A site rich in lysine, arginine and histidine poses a chemical problem: a binder must displace water from polar groups and offer them acceptable partners in return. Here the target is an Rrf2 family transcriptional regulator from Rhodobacterales, and the site spans helices, a glycine-rich loop and a small aromatic patch. All structures and binding effects described come from computation rather than experiment.

Target sequence: MQLSKFTDYGLRVLMHLVAVSPDKVSVNRISEVFDISEHHVAKVASQLVKGGFVSSGRGRAGGLTLAQDPKLISIGAVVRHLSGDVPVAECFNTAGCDCRVFEQCGLRGPLYEAQKAFFAVLDKYTLETVVKERSLLRELLEPNCS

Starting minibinder, 83 residues: SAAKEAIVRRALDLFFAELAREEDTPTEDAGFDRFLIFLILEDPGIFPDTFDDPENEEAERANDELFRASRARFREAYRRFVQ

Predicted complex (target, then binder):
Amino acid sequence: MQLSKFTDYGLRVLMHLVAVSPDKVSVNRISEVFDISEHHVAKVASQLVKGGFVSSGRGRAGGLTLAQDPKLISIGAVVRHLSGDVPVAECFNTAGCDCRVFEQCGLRGPLYEAQKAFFAVLDKYTLETVVKERSLLRELLEPNCS
Amino acid sequence: SAAKEAIVRRALDLFFAELAREEDTPTEDAGFDRFLIFLILEDPGIFPDTFDDPENEEAERANDELFRASRARFREAYRRFVQ
Repeated sequence: MQLSKFTDYGLRVLMHLVAVSPDKVSVNRISEVFDISEHHVAKVASQLVKGGFVSSGRGRAGGLTLAQDPKLISIGAVVRHLSGDVPVAECFNTAGCDCRVFEQCGLRGPLYEAQKAFFAVLDKYTLETVVKERSLLRELLEPNCS
Repeated sequence: SAAKEAIVRRALDLFFAELAREEDTPTEDAGFDRFLIFLILEDPGIFPDTFDDPENEEAERANDELFRASRARFREAYRRFVQ
């Protein structure tokens, strides 16, 4: 099982911002650090701004910063926002599904519980708790930033 | 396209109206980067591509070229608007 690339990139953006906080970082720099195309970073950053996790900074220098204290940024909330409630199976689709056994499907209950358990685990973590060594992470992402 | 140019022009009008209320003027680079994020929020489809198949290396390369070309046009429009 794998997170979408969009969600994965959004988590990477947030980790970069925690590591350099309170400094700001540009879309271009995040693109360079993670080797992610600029347009993917820009689209992910826009969704993180829309979700209230990231701020597109004011002032002369600009750049991206965290919009909330990392202690308040739930990993489960971030993943929900970026994934847009993508169902674990087609039968959870809001438009319904074309499954012939839709009304009699015994898999929906177990799959729904599994999805809820997935997010319940992520809800135990914040951005603060997943970045154990902020200074080490900064050195890995911004080596020789003097 | 003319429709995308109209969207960009309207977004510029809104963006600079907000910027005029701020005490500090961003550098051109910082202002444009911030504008791109604003533009994507206003019209998520403004750039011709999405995440639909990021596994395809050729599609990724083509998407990057289209993004860079559109970005260059939008930066020129931004620069003209600043003048």

The binder's second helix lays Ile37, Ile40 and Leu41 around target Ser46. The preceding loop meets target Arg58 and Arg60, the following loop reaches target Phe6 and Tyr9, and the third helix covers target His39. Each variant makes one change to the working design, the best design so far.

## Ile37→Glu

Ile37→Glu is expected to reduce affinity greatly. The isoleucine, in the second helix, rests against target Ser46 and hydrogen-bonds to it through the backbone. With glutamate the binder cannot be placed reliably, plausibly because burying a carboxylate here is costly.

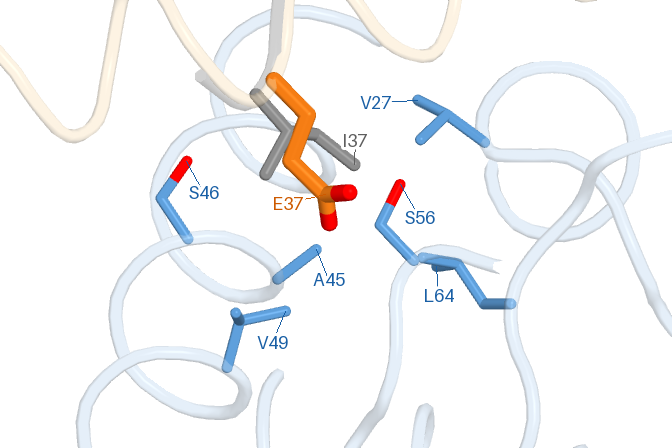
Ile37→Glu laid onto the earlier pose, with the old side chain gray, the new one orange, and target residues including Val27, Ser46 and Val49 blue. Throughout, dashed lines are the polar contacts of just the one model drawn; some don't hold up in repeat predictions, and the text doesn't count them.

## Arg68→Ala

Arg68→Ala leaves predicted affinity about the same and is not kept. Neither residue at this third-helix position engages the target consistently, so the long cationic side chain appears dispensable.

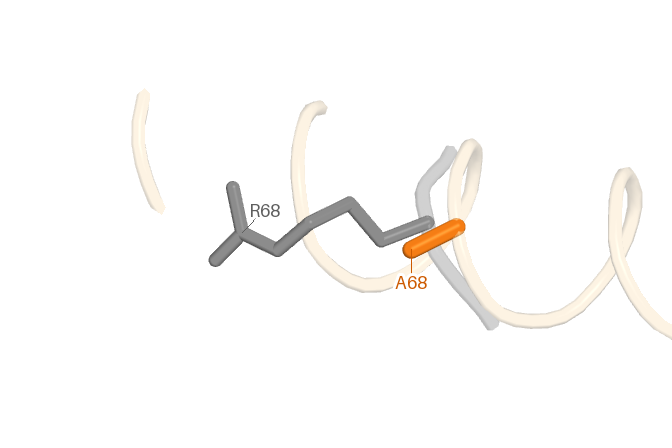
Arg68→Ala, with no target residue near enough to draw.

## Glu55→Asp

Glu55→Asp scores about level with the working design, which stands. The change shortens a loop side chain while preserving its charge, and neither acid has a lasting partner on the target.

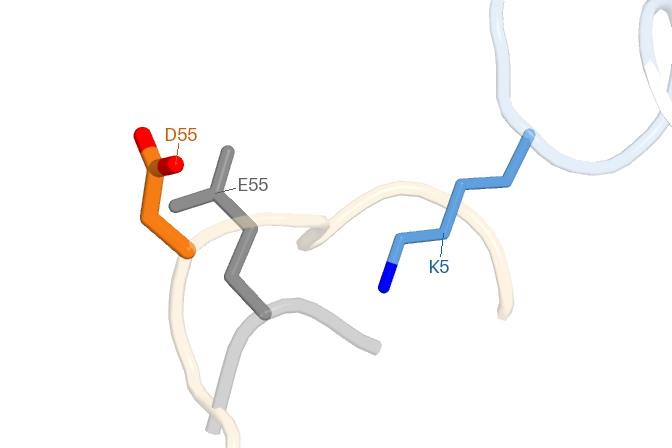
Glu55→Asp, shown with target Lys5.

## Asp33→Glu

Asp33→Glu is expected to enhance affinity and is carried forward. Aspartate in the second helix only grazes target Ser26, whereas glutamate lies against Ser26 and Val27 and hydrogen-bonds to the Val27 backbone. The extra methylene probably brings the carboxylate within reach of that amide. Elsewhere, binder Glu60 gains a salt bridge to target Lys5.

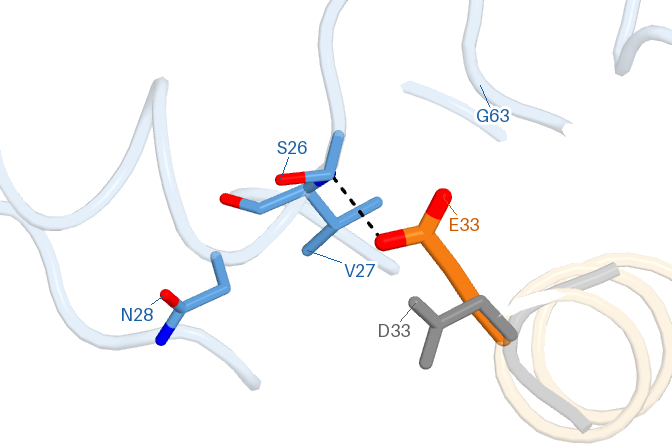
Asp33→Glu beside target Ser26, Val27, Asn28 and Gly63.

## Pro26→Leu

With Pro26→Leu, predicted affinity falls. Both residues lean on target Arg60, so the contacts do not explain the loss. Proline's restricted backbone may help hold this binder loop in shape.

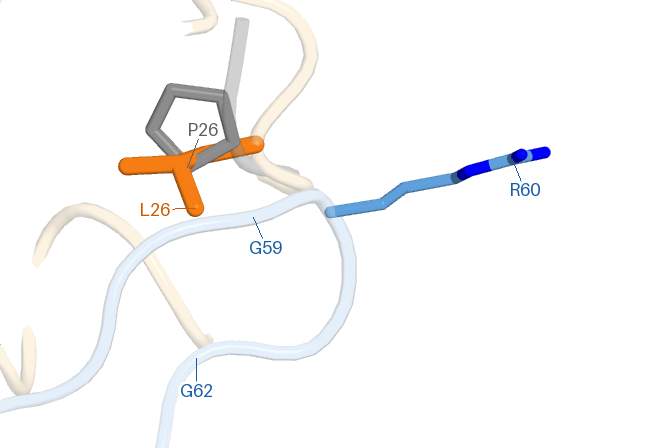
Pro26→Leu beside target Gly59, Arg60 and Gly62.

## Arg34→Lys

Arg34→Lys is computed to be unfavorable. The second-helix arginine lies against target Arg58 despite their like charges, while lysine meets target Ser56 instead. Binder Phe51 gains contact with target Lys43, but binder Glu22 loses its salt bridge to Arg58 and binder Pro26 leaves target Arg60. Flat guanidinium groups can stack, which may explain why preserving the charge is not enough.

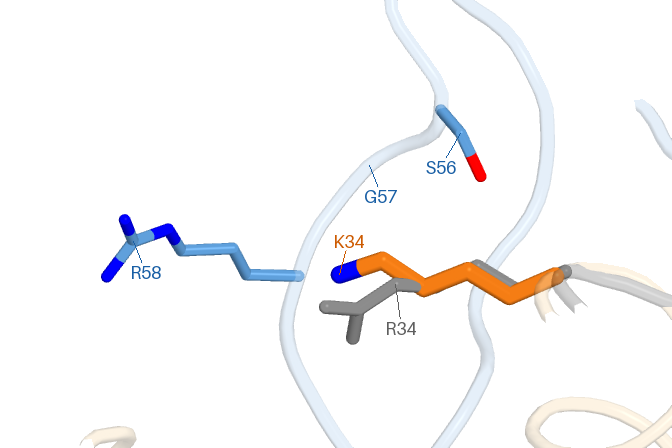
Arg34→Lys with target Ser56, Gly57 and Arg58.

## Glu33→Leu

Glu33→Leu scores far below the working design. No dependable binding arrangement emerges. Leucine offers bulk for target Ser26 and Val27, but its side chain cannot accept the hydrogen bond from the Val27 backbone. Together with the aspartate result, this suggests a need for both reach and a polar tip.

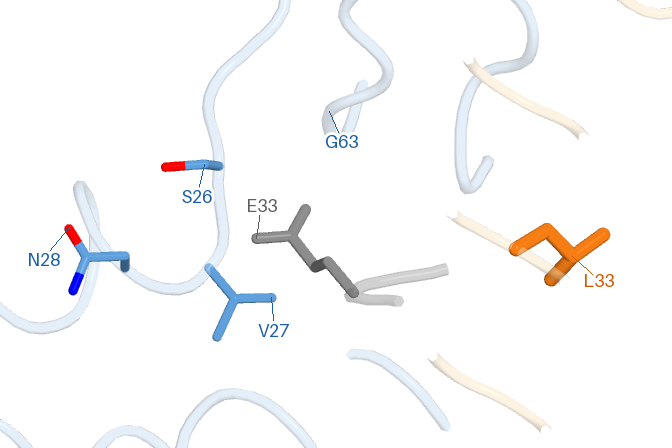
Glu33→Leu laid onto the earlier pose, near target Ser26, Val27, Asn28 and Gly63.

## Pro54→Asp

Pro54→Asp is computed to be roughly neutral and is not adopted. The loop proline touches target Lys5 and makes a backbone hydrogen bond to it; aspartate keeps neither interaction, despite its complementary charge. New contacts from binder Pro48 and Phe51 to target Lys43 may compensate.

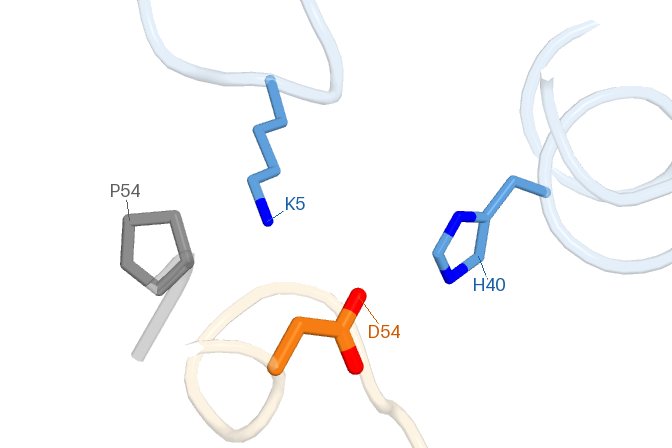
Pro54→Asp near target Lys5 and His40, with the old binder laid onto the new pose.

## Thr50→Asn

Predicted affinity rises with Thr50→Asn, which joins Glu33 in the working design. The loop threonine merely brushes target His40, while asparagine hydrogen-bonds to it, probably because an amide reaches farther than threonine's hydroxyl. Target Lys43 also gains a backbone hydrogen bond with binder Pro44 and contact with binder Asp49.

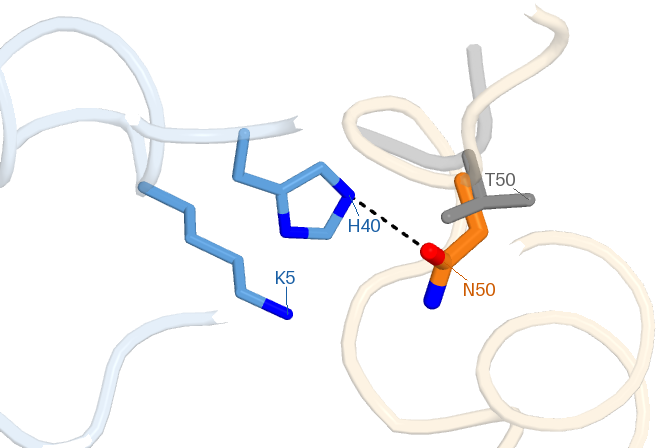
Thr50→Asn with target Lys5 and His40.

## Thr25→Ile

Thr25→Ile is expected to hurt severely. Threonine makes only glancing contact with target Arg60, yet the variant has no reliable docked position. Direct contacts do not account for this; the hydroxyl may support the shape of the binder loop.

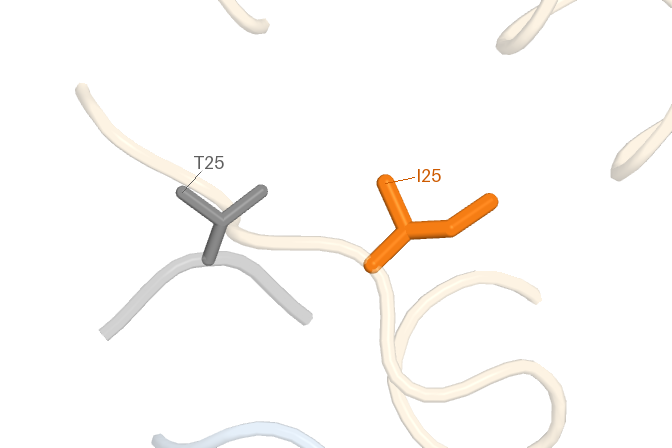
Thr25→Ile laid onto the earlier pose, with no target residue in drawing range.

## Pro48→Glu

Predicted affinity falls sharply with Pro48→Glu. The loop proline only skims target His39 and Lys43, but with glutamate the binder's placement becomes uncertain. Lost backbone restraint seems a likelier cause than lost contact.

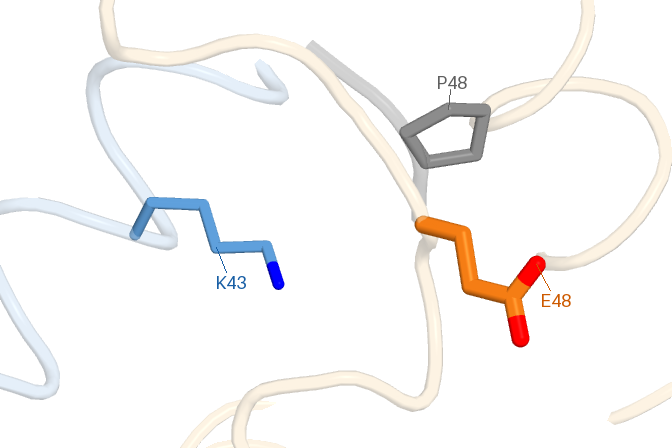
Pro48→Glu beside target Lys43.

## Ala2→Ser

Ala2→Ser scores above the working design and is retained. Neither residue, at the start of the first helix, holds a contact with the target, so the gain has no direct explanation. Elsewhere, binder Arg34, Leu36 and Phe47 gain contacts with target Arg58, Ala42 and His39, respectively. Binder Ile37 and Pro44 lose their backbone hydrogen bonds to the target, and binder Leu41 leaves target Lys50.

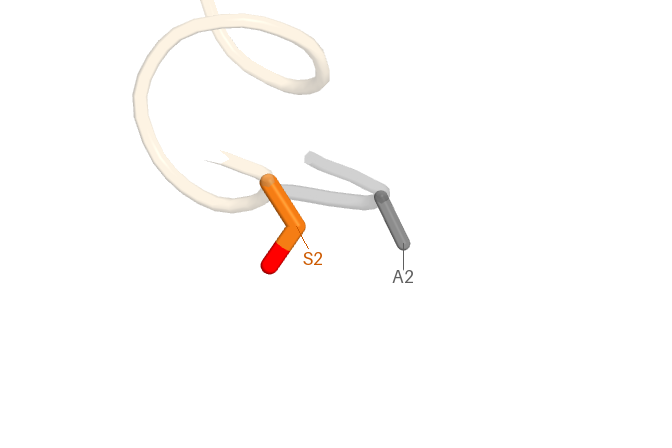
Ala2→Ser, with the old binder laid onto the new pose and no target residue close enough to show.

## Glu55→Gly

Glu55→Gly has little effect on predicted affinity, and glutamate stays. As with aspartate, no persistent target contact is made or lost, and the loop appears to tolerate added flexibility here.

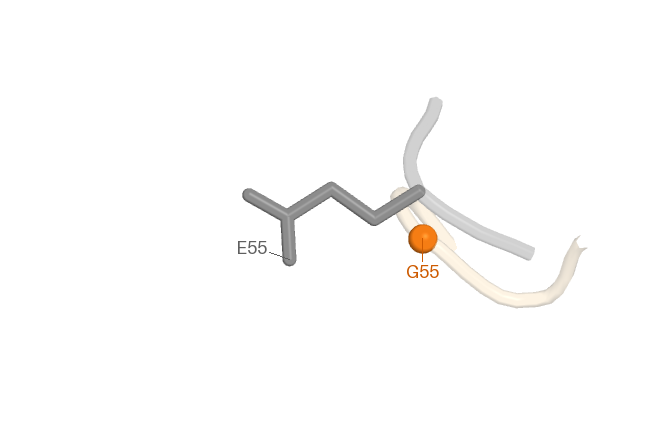
Glu55→Gly, with no target residue in drawing range.

## Pro48→Glu with Ser2 present

Made in the current working design, Pro48→Glu is again expected to reduce affinity, though less steeply. The light contact with target Lys43 disappears. Binder Asp49 gains a hydrogen bond to target His39, and binder Ile37 and Leu41 recover their earlier contacts. However, binder Leu36, Phe51 and Asp52 lose contacts with target Ala42, Val44 and Lys5, respectively, suggesting that the proline influences how its neighbors sit.

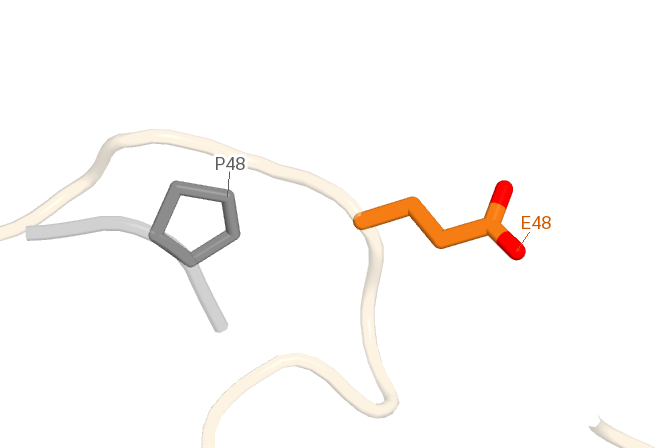
Pro48→Glu, with the old binder laid onto the new pose and no target residue near enough to draw.

## Phe51→Asn

Phe51→Asn scores about the same as the working design and is not kept. The loop phenylalanine nestles among target Lys5, Phe6, Tyr9, His40, Lys43 and Val44, whereas asparagine holds none of them. The contacts do not explain why this costs so little.

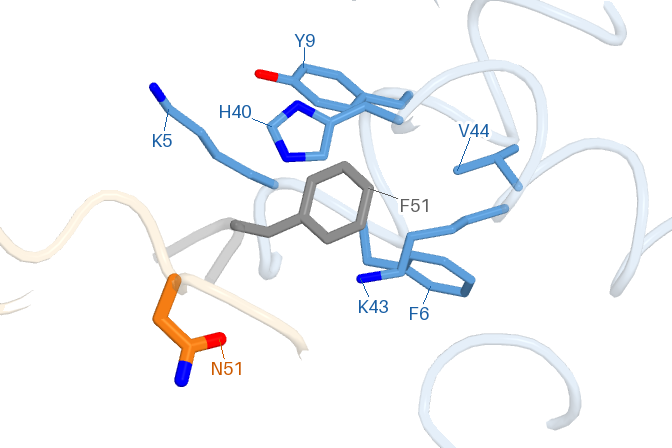
Phe51→Asn with target Lys5, Phe6, Tyr9, His40, Lys43 and Val44.

## Asp49→Gln

Asp49→Gln is expected to hurt. The loop aspartate scarcely meets target Lys43, while glutamine hydrogen-bonds to both His39 and Lys43. Binder Leu41 and Pro54 also gain contacts, but binder Leu36, Phe47 and Phe51 part from target Ala42, His39 and Lys5, respectively. Those losses, or the removal of negative charge near a lysine, may outweigh the new bonds.

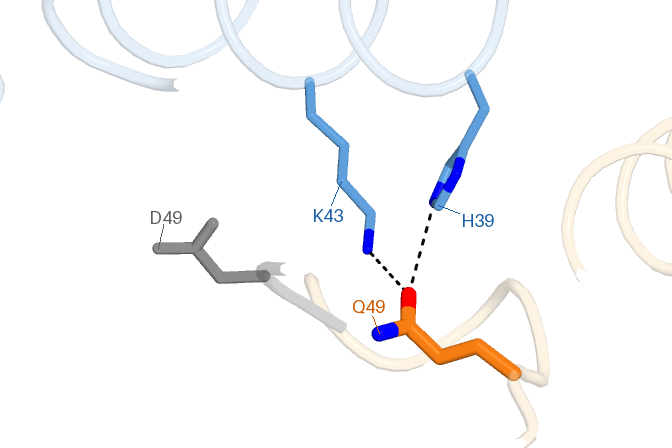
Asp49→Gln near target His39 and Lys43, with the old binder laid onto the new pose.

## Phe51→Leu

Predicted affinity holds roughly steady with Phe51→Leu, so phenylalanine remains. The smaller hydrophobe still touches target Lys5, Phe6, Tyr9 and His40 but misses Lys43 and Val44, and binder Ile37 loses contact with target Ser46. An aromatic ring appears unnecessary.

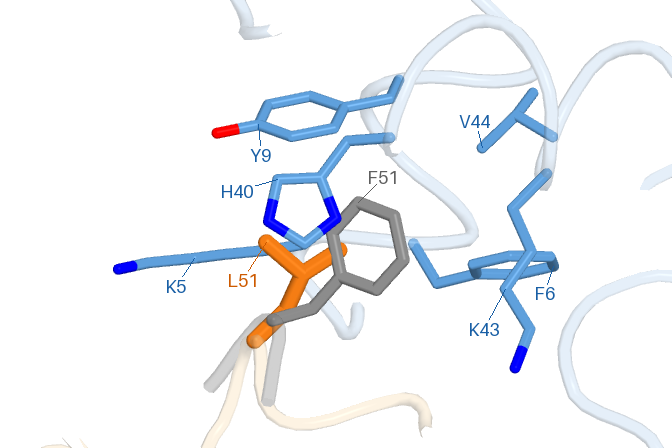
Phe51→Leu among target residues including Phe6, Tyr9 and His40.

## Phe51→Gln

Phe51→Gln is computed to be about neutral and is not carried forward. Glutamine gives up the ring's contacts, and binder Asp52 loses its hydrogen bond to the backbone of target Lys5. Taken together, the replacements suggest that filling this patch adds little predicted affinity.

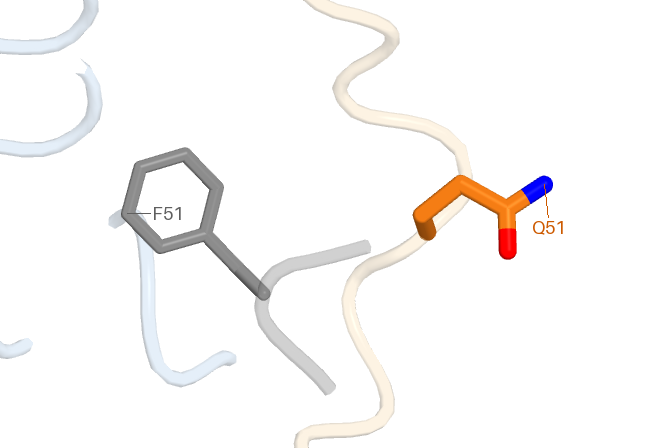
Phe51→Gln, with the old binder laid onto the new pose and no target residue close enough to show.

## Pro48→Lys

Pro48→Lys scores below the working design. A faint contact with target Lys43 gives way to one with His39. Binder Ile37, Leu41 and Asp49 gain interactions, while binder Leu36, Asp52 and Glu60 lose theirs with target Ala42, Lys5 and His39, respectively. Since either charge is unfavorable here, loss of the proline ring is the likelier common cause.

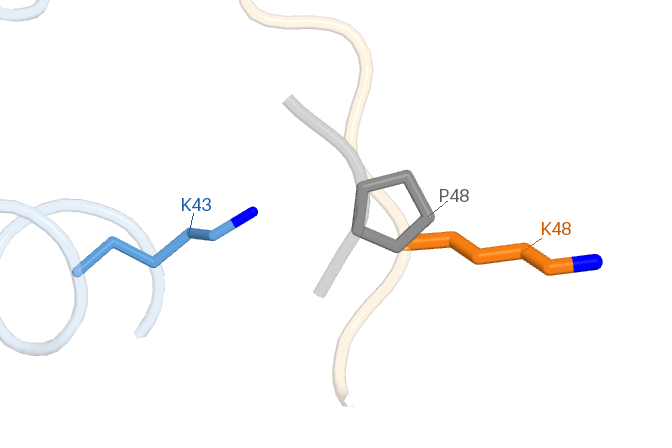
Pro48→Lys beside target Lys43.

## The resulting design

The best design overall combines Asp33→Glu, Thr50→Asn and Ala2→Ser. It scores far above the start, and its interface is predicted with confidence.

Final sequence: SSAKEAIVRRALDLFFAELAREEDTPTEDAGFERFLIFLILEDPGIFPDNFDDPENEEAERANDELFRASRARFREAYRRFVQ

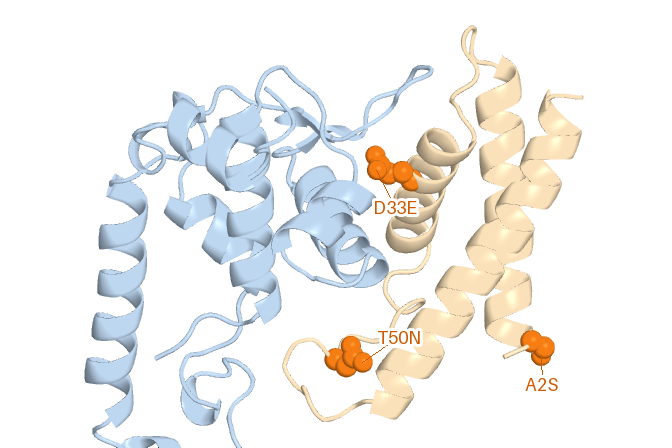
The final complex, with the target pale blue, the binder pale orange, and side chains that differ from the start as orange spheres.

## What the site asks of a binder

The predictions favor a nonpolar helical face flanked by well-placed polar groups. Binder Leu36, Ile37, Ile40 and Leu41 cover the target helix around Ala42 and Ser46. Position 33 favors glutamate, long enough to reach the backbone of target Val27 and Gly63, and position 34 favors arginine over lysine beside target Arg58. Asparagine is preferred to threonine at position 50, although its bond to target His40 is not among the final contacts.

Other modelled interactions are untested by any change. Binder Glu18 and Glu22 pair with target Arg58, binder Thr27 bonds backbone to backbone with target Arg60, binder Glu60 and Asp64 hydrogen-bond to target His39, and binder Arg71 pairs with target Glu38.

Within the binder, the predictions favor keeping Thr25, Pro26, Pro48 and Asp49 in the loops, and avoiding a carboxylate at position 37 or a hydrophobe at 33. Positions 51, 54, 55 and 68 tolerate the replacements tried. Extent of contact is thus a poor guide at this site: the closely surrounded Phe51 can be exchanged, while lightly touching loop residues matter to predicted affinity.